Mutating a minibinder against NT-9

The target is NT-9, a synthetic loop-helix-loop design with the NTF2 fold.

Target sequence: GSHMSREEIRKVVEEYIRLLYTDPDQFKKAARDKLLSPDVRIEIGNYTFDSRNLDRFLDAMQEWASRYDRVEIRKVQVDGNHVRVEIELESNGKKWTFEIEVEVRNGKIKRIRQQVDPEYKKVVQNLWNNT

Starting binder sequence: MKIVDIIYRIKYKSGRTKVLIFSYPNDEATELFEMGIPYKIAEALEADEDVDEVELSFRIRPEE

All structures and outcomes here are computed predictions, with no experimental check.

1. The first trial is F58N/R59L, in the binder's third strand. Phe58 lies against target Glu14, Arg18 and Ile73 and pairs its backbone with Ile73, while binder Arg59 forms a salt bridge with target Glu72. The double substitution reduces predicted affinity. The binder docks differently: Asn58 pairs with the backbone of target Asp69 and Val71, and Leu59 meets target Arg18, Thr22, Val71 and Ile73. Moving the hydrophobic side chain along the strand may encourage this shift in register. The starting design remains the baseline.

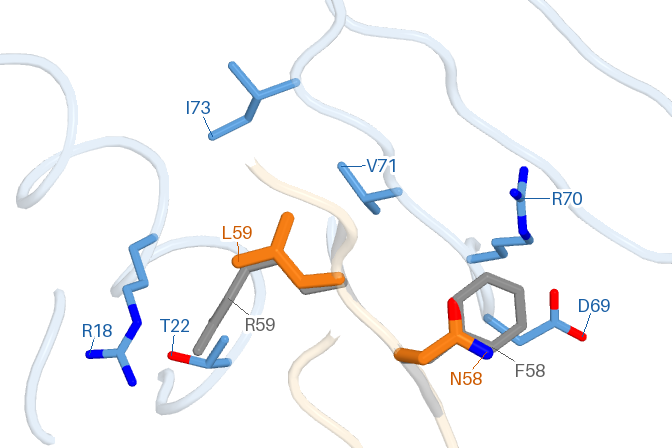
F58N/R59L, with the old binder laid onto the new pose, old side chains gray, new ones orange, and target Arg18, Thr22, Asp69, Arg70, Val71 and Ile73 blue. Each close-up shows one of several predicted models, with close polar atoms joined by dashes; the description keeps to bonds found in a majority of the models.

2. F33Y/F58I changes two binder rings that touch target Arg18: Phe33 in the first helix and Phe58 in the strand. The predicted consequence for complex formation is essentially nil, so the baseline stays. Tyr33 still rests on Arg18, and Ile58 keeps only target Ile73. Binder Arg59 and Glu64 lose their salt bridges. Both replacements seem tolerable, although opposing effects could be cancelling.

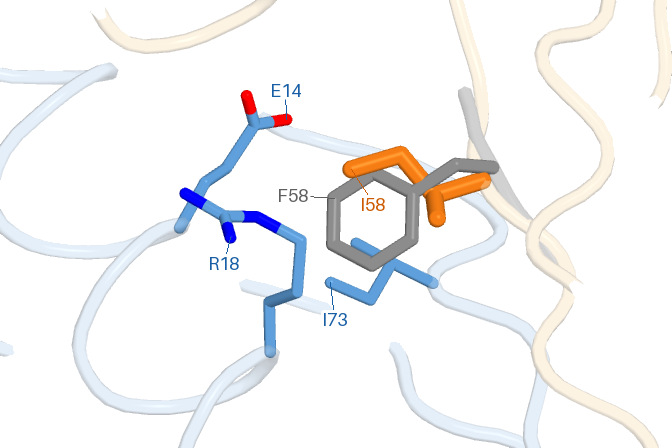
F58I beside target Glu14, Arg18 and Ile73.

3. T30N/E43R alters Thr30, which grazes target Arg18 from the binder's first helix, and Glu43, which has no stable partner from its place in the second. For predicted binding, the pair is beneficial, and both mutations enter the baseline. Asn30 hydrogen-bonds to target Arg18 and Thr22, and Arg43 forms a salt bridge with target Glu7. The amide's longer reach and the complementary charge are both plausible causes, and this trial cannot separate them.

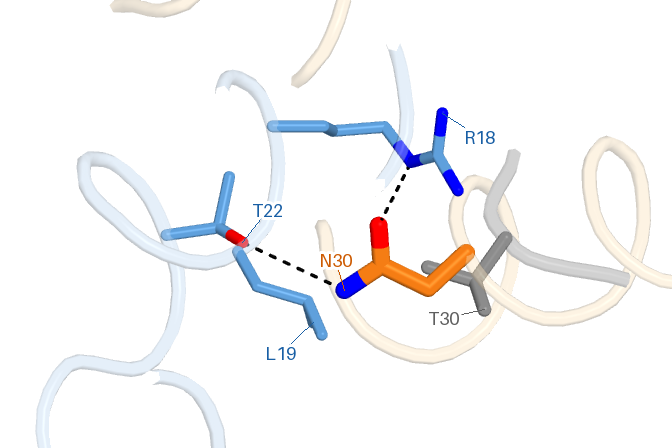
T30N with target Arg18, Leu19 and Thr22.

4. The binder is changed by I7R/E34Y. Its Ile7, in the first strand, makes no lasting target contact, while its Glu34, in the first helix, forms a salt bridge with target Lys34. What follows is impaired binding in the prediction. Arg7 only brushes target Glu72, Tyr34 finds no partner, and binder Phe58 loses its backbone bond to target Ile73. Disturbed strand pairing may be the cost, with either mutation responsible.

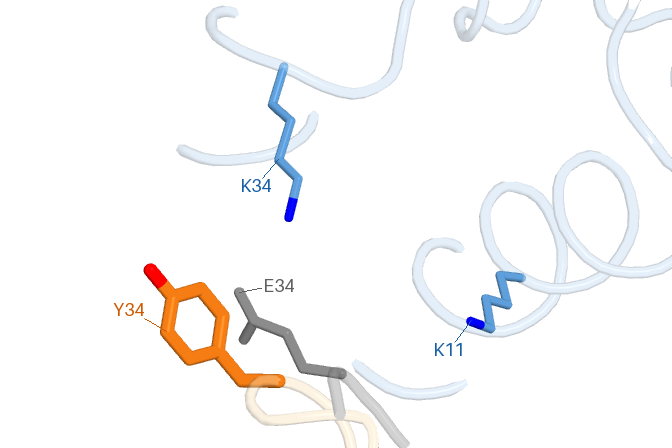
E34Y with target Lys11 and Lys34.

5. Y39R replaces a tyrosine in the binder's second helix that lies on target Glu7 and Lys11 and hydrogen-bonds to target Glu14. The modelled interaction suffers. Arg39 retains only the Glu7 contact. Despite the nearby acids, a flexible cation seems a poor substitute for a ring that covers side-chain stems while presenting a hydroxyl.

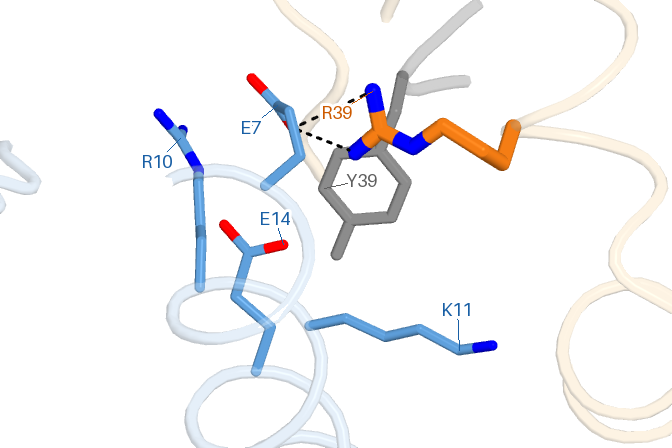
Y39R with target Glu7, Arg10, Lys11 and Glu14.

6. F33M exchanges the binder ring resting on target Arg18 for a flexible thioether. The substitution sharply reduces predicted affinity. Met33 still touches Arg18, though binder Asn30 loses its hydrogen bond to target Thr22. These modest changes hardly explain so large a drop, but an aromatic face may offer arginine a cation–π interaction that methionine cannot.

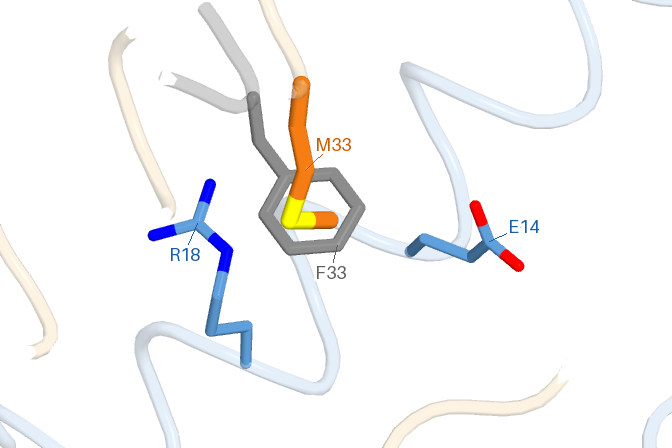
F33M beside target Glu14 and Arg18.

7. E34Q removes the charge with which binder Glu34 pairs to target Lys34. It makes no real difference to computed complex formation, and the baseline keeps glutamate. Gln34 merely skims target Glu15. The salt bridge appears dispensable, or its loss is offset by less repulsion from Glu15.

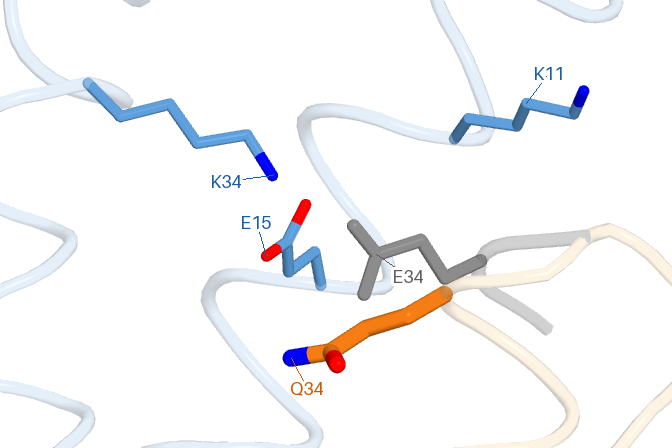
E34Q with target Lys11, Glu15 and Lys34.

8. V19P/F58I changes Val19, a second-strand binder residue without stable target contact, and Phe58, which sits against target Glu14, Arg18 and Ile73. The combination is beneficial for predicted binding and becomes the baseline. Ile58 touches Arg18 and Ile73 and preserves the backbone pairing, binder Phe33 now reaches target Glu14, and Pro19 stays off the interface. Since F58I gave no gain alongside F33Y, proline may be helping indirectly, but the contacts do not settle this.

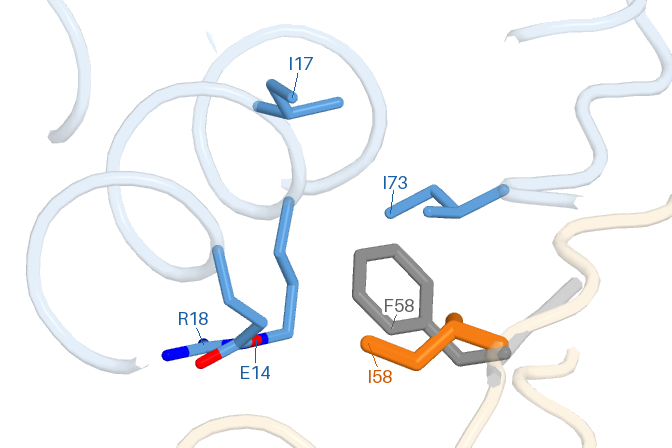
F58I among target Glu14, Ile17, Arg18 and Ile73.

9. F33A cuts the binder ring lying on target Glu14 and Arg18 back to a methyl group. Weaker predicted binding follows. Ala33 scarcely reaches target Lys11 and Arg18, and contacts gained by binder Glu34 and Leu56 do not compensate. As with methionine, the missing aromatic face is the likely problem.

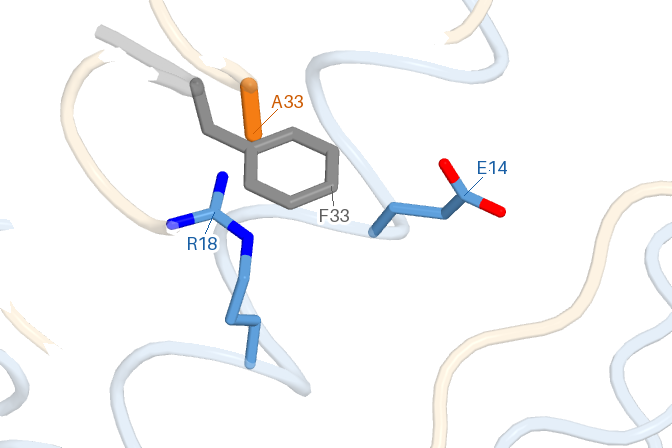
F33A beside target Glu14 and Arg18.

10. P62I replaces the proline at the end of the binder's third strand, which nestles against target Asp69 and Arg70. The variant's computed interaction with the target suffers. Ile62 touches Asp69 and gains a backbone hydrogen bond to it, but neither Ile62 nor binder Arg61 now rests on Arg70, and binder Arg59 comes near that like charge. Proline's rigidity probably holds this end of the strand in a more favorable arrangement.

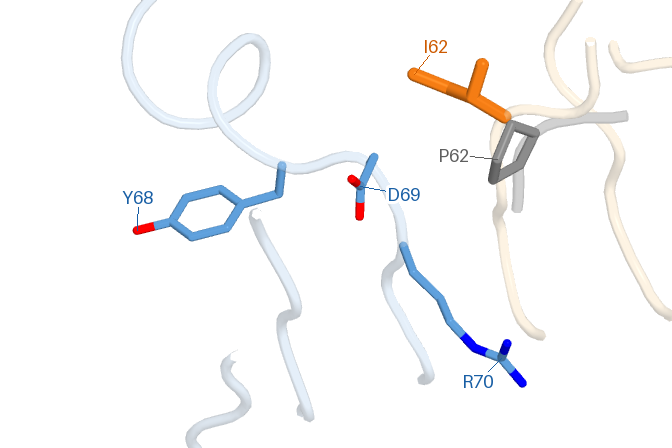
P62I with target Tyr68, Asp69 and Arg70.

11. E55K reverses the charge of binder Glu55, a third-strand residue in glancing contact with target Arg74, Lys75 and Val76. The mutation lowers predicted affinity. Lys55 has no persistent partner, and contacts from binder Phe33 to target Glu14 and binder Ile58 to target Arg18 disappear. Repulsion from the basic Arg74 and Lys75 is a reasonable explanation, since charges interact without close packing.

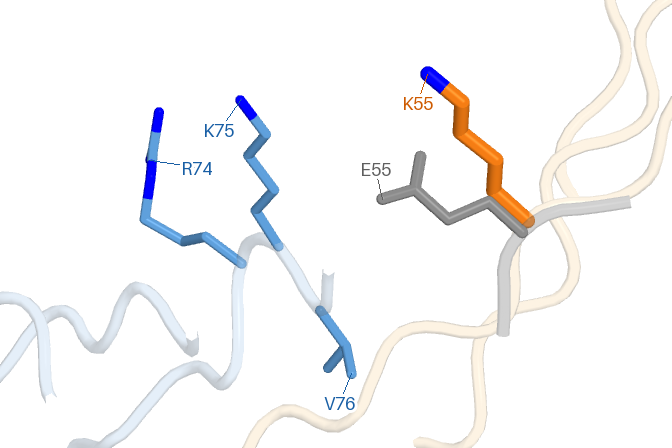
E55K with target Arg74, Lys75 and Val76.

12. Y39F/R43E alters the binder's second helix, where Tyr39 hydrogen-bonds to target Glu14 and Arg43 pairs with target Glu7. The consequence for complex formation is a predicted loss. Phe39 covers target Glu7, Arg10, Lys11 and Glu14 but cannot make the hydrogen bond, and Glu43 disengages. With the ring still in place, the lost polar interactions are the likely cause, in unknown proportion.

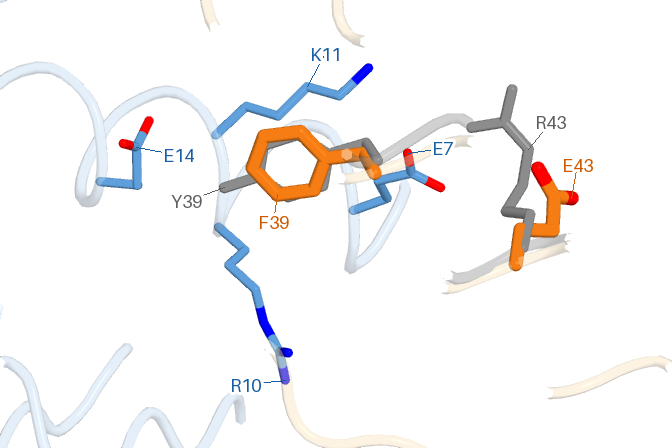
Y39F/R43E with target Glu7, Arg10, Lys11 and Glu14.

13. R43E/E55D replaces the binder arginine paired with target Glu7 and shortens the binder acid near target Arg74, Lys75 and Val76. For modelled binding, this is detrimental. The salt bridge goes, and Asp55 only grazes Arg74. Two losses sharing R43E suggest that the arginine matters, although neither trial isolates it.

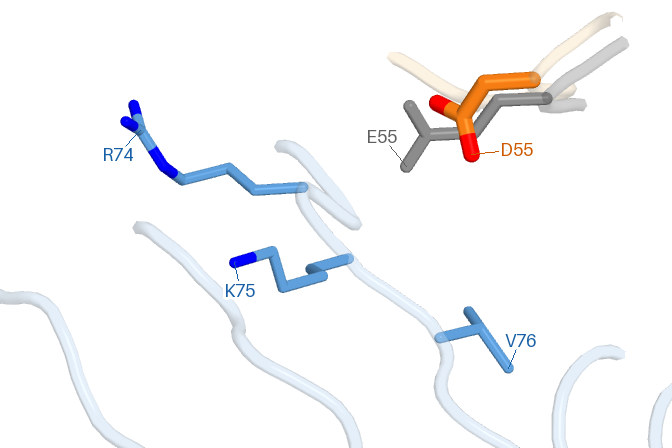
E55D with target Arg74, Lys75 and Val76.

14. The binder receives F33Q/R59M, at the ring on target Glu14 and Arg18 and the arginine lying along target Glu72. A large impairment in predicted binding follows. Gln33 hydrogen-bonds to Arg18 and Met59 still touches Glu72, but binder Lys2 loses its hydrogen bond to target Tyr21, and binder Asn26 and Asn30 lose theirs to target Thr22. Removing the ring may unseat the first helix, though the lost charge at position 59 could contribute.

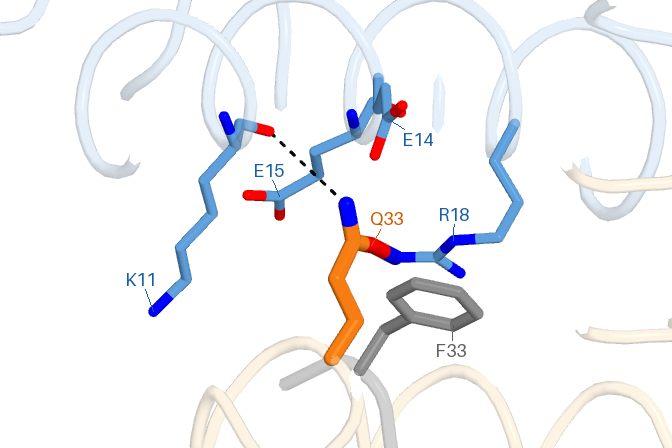
F33Q among target Lys11, Glu14, Glu15 and Arg18.

15. I60V/R61K makes conservative changes in the binder's third strand. Ile60 contacts target Tyr21, Thr22 and Val71, and Arg61 leans on target Arg70. The predicted interaction suffers. Val60 keeps Thr22 and its backbone bond to Val71 but loses the packing against Tyr21 and Val71, while Lys61 still meets Arg70. Valine may be too short for this spot, though the lysine cannot be cleared.

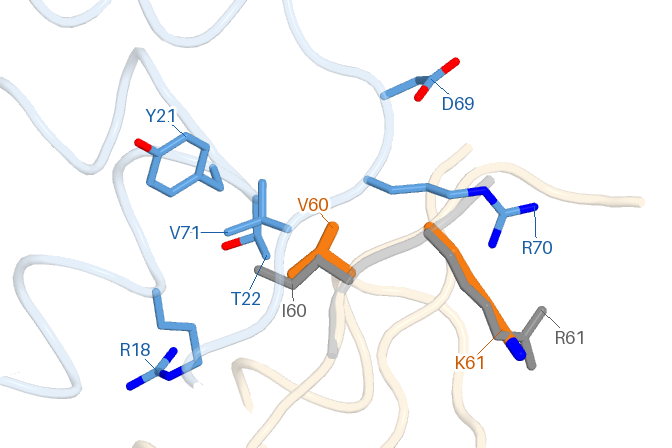
I60V/R61K with target Arg18, Tyr21, Thr22, Asp69, Arg70 and Val71.

16. S57I replaces a serine in the binder's third strand that makes only marginal contact with target Arg10 and Ile73. The substitution greatly enhances predicted affinity and joins the baseline. Ile57 lies against target Glu72 and Arg74, and binder Glu55 gains a hydrogen bond to the backbone of target Lys75, although binder Arg9 loses its salt bridge to Glu72. A β-branched side chain probably steadies the strand while covering the aliphatic stems of those charged neighbors.

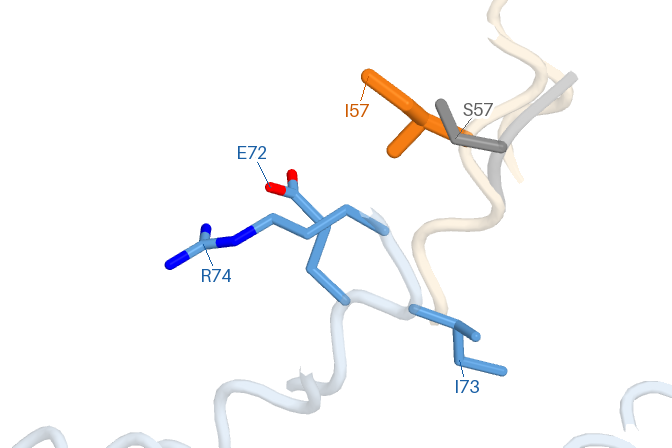
S57I with target Glu72, Ile73 and Arg74.

The best design carries V19P/T30N/E43R/S57I/I58 in place of the starting residues, the last coming from F58I. It is predicted to bind far better than the starting binder, with a confidently modelled interface.

Final binder sequence: MKIVDIIYRIKYKSGRTKPLIFSYPNDEANELFEMGIPYKIARALEADEDVDEVELIIRIRPEE

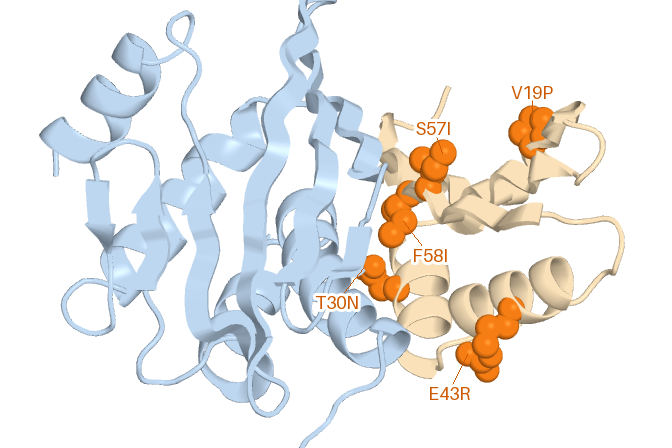
The final complex, with the target pale blue, the binder pale orange, and side chains that differ from the start as orange spheres.

The predictions favor a binder strand that pairs with the target's sheet, with binder positions 58 and 60 bonded to the backbones of target Ile73 and Val71. Isoleucine at binder position 57 gives the clearest gain. Position 58 accommodates isoleucine or phenylalanine, 60 appears to prefer isoleucine to valine, and 62 does better with proline than isoleucine. An acid suits position 55, near target Arg74 and Lys75.

On the binder's helices, the predictions favor an aromatic ring at 33 against target Arg18, and tyrosine at 39 reaching target Glu14. Binder Asn30 and Arg43, which were gained together, supply hydrogen bonds to target Arg18 and Thr22 and a countercharge for target Glu7. The charge at binder position 34 seems optional, and the role of binder Pro19 is unresolved.

The changes to avoid in the binder, by these predictions, are removing the ring at 33 or 39, placing lysine at 55, and probably putting an acid at 43 or swapping the hydrophobic and polar character of 58 and 59.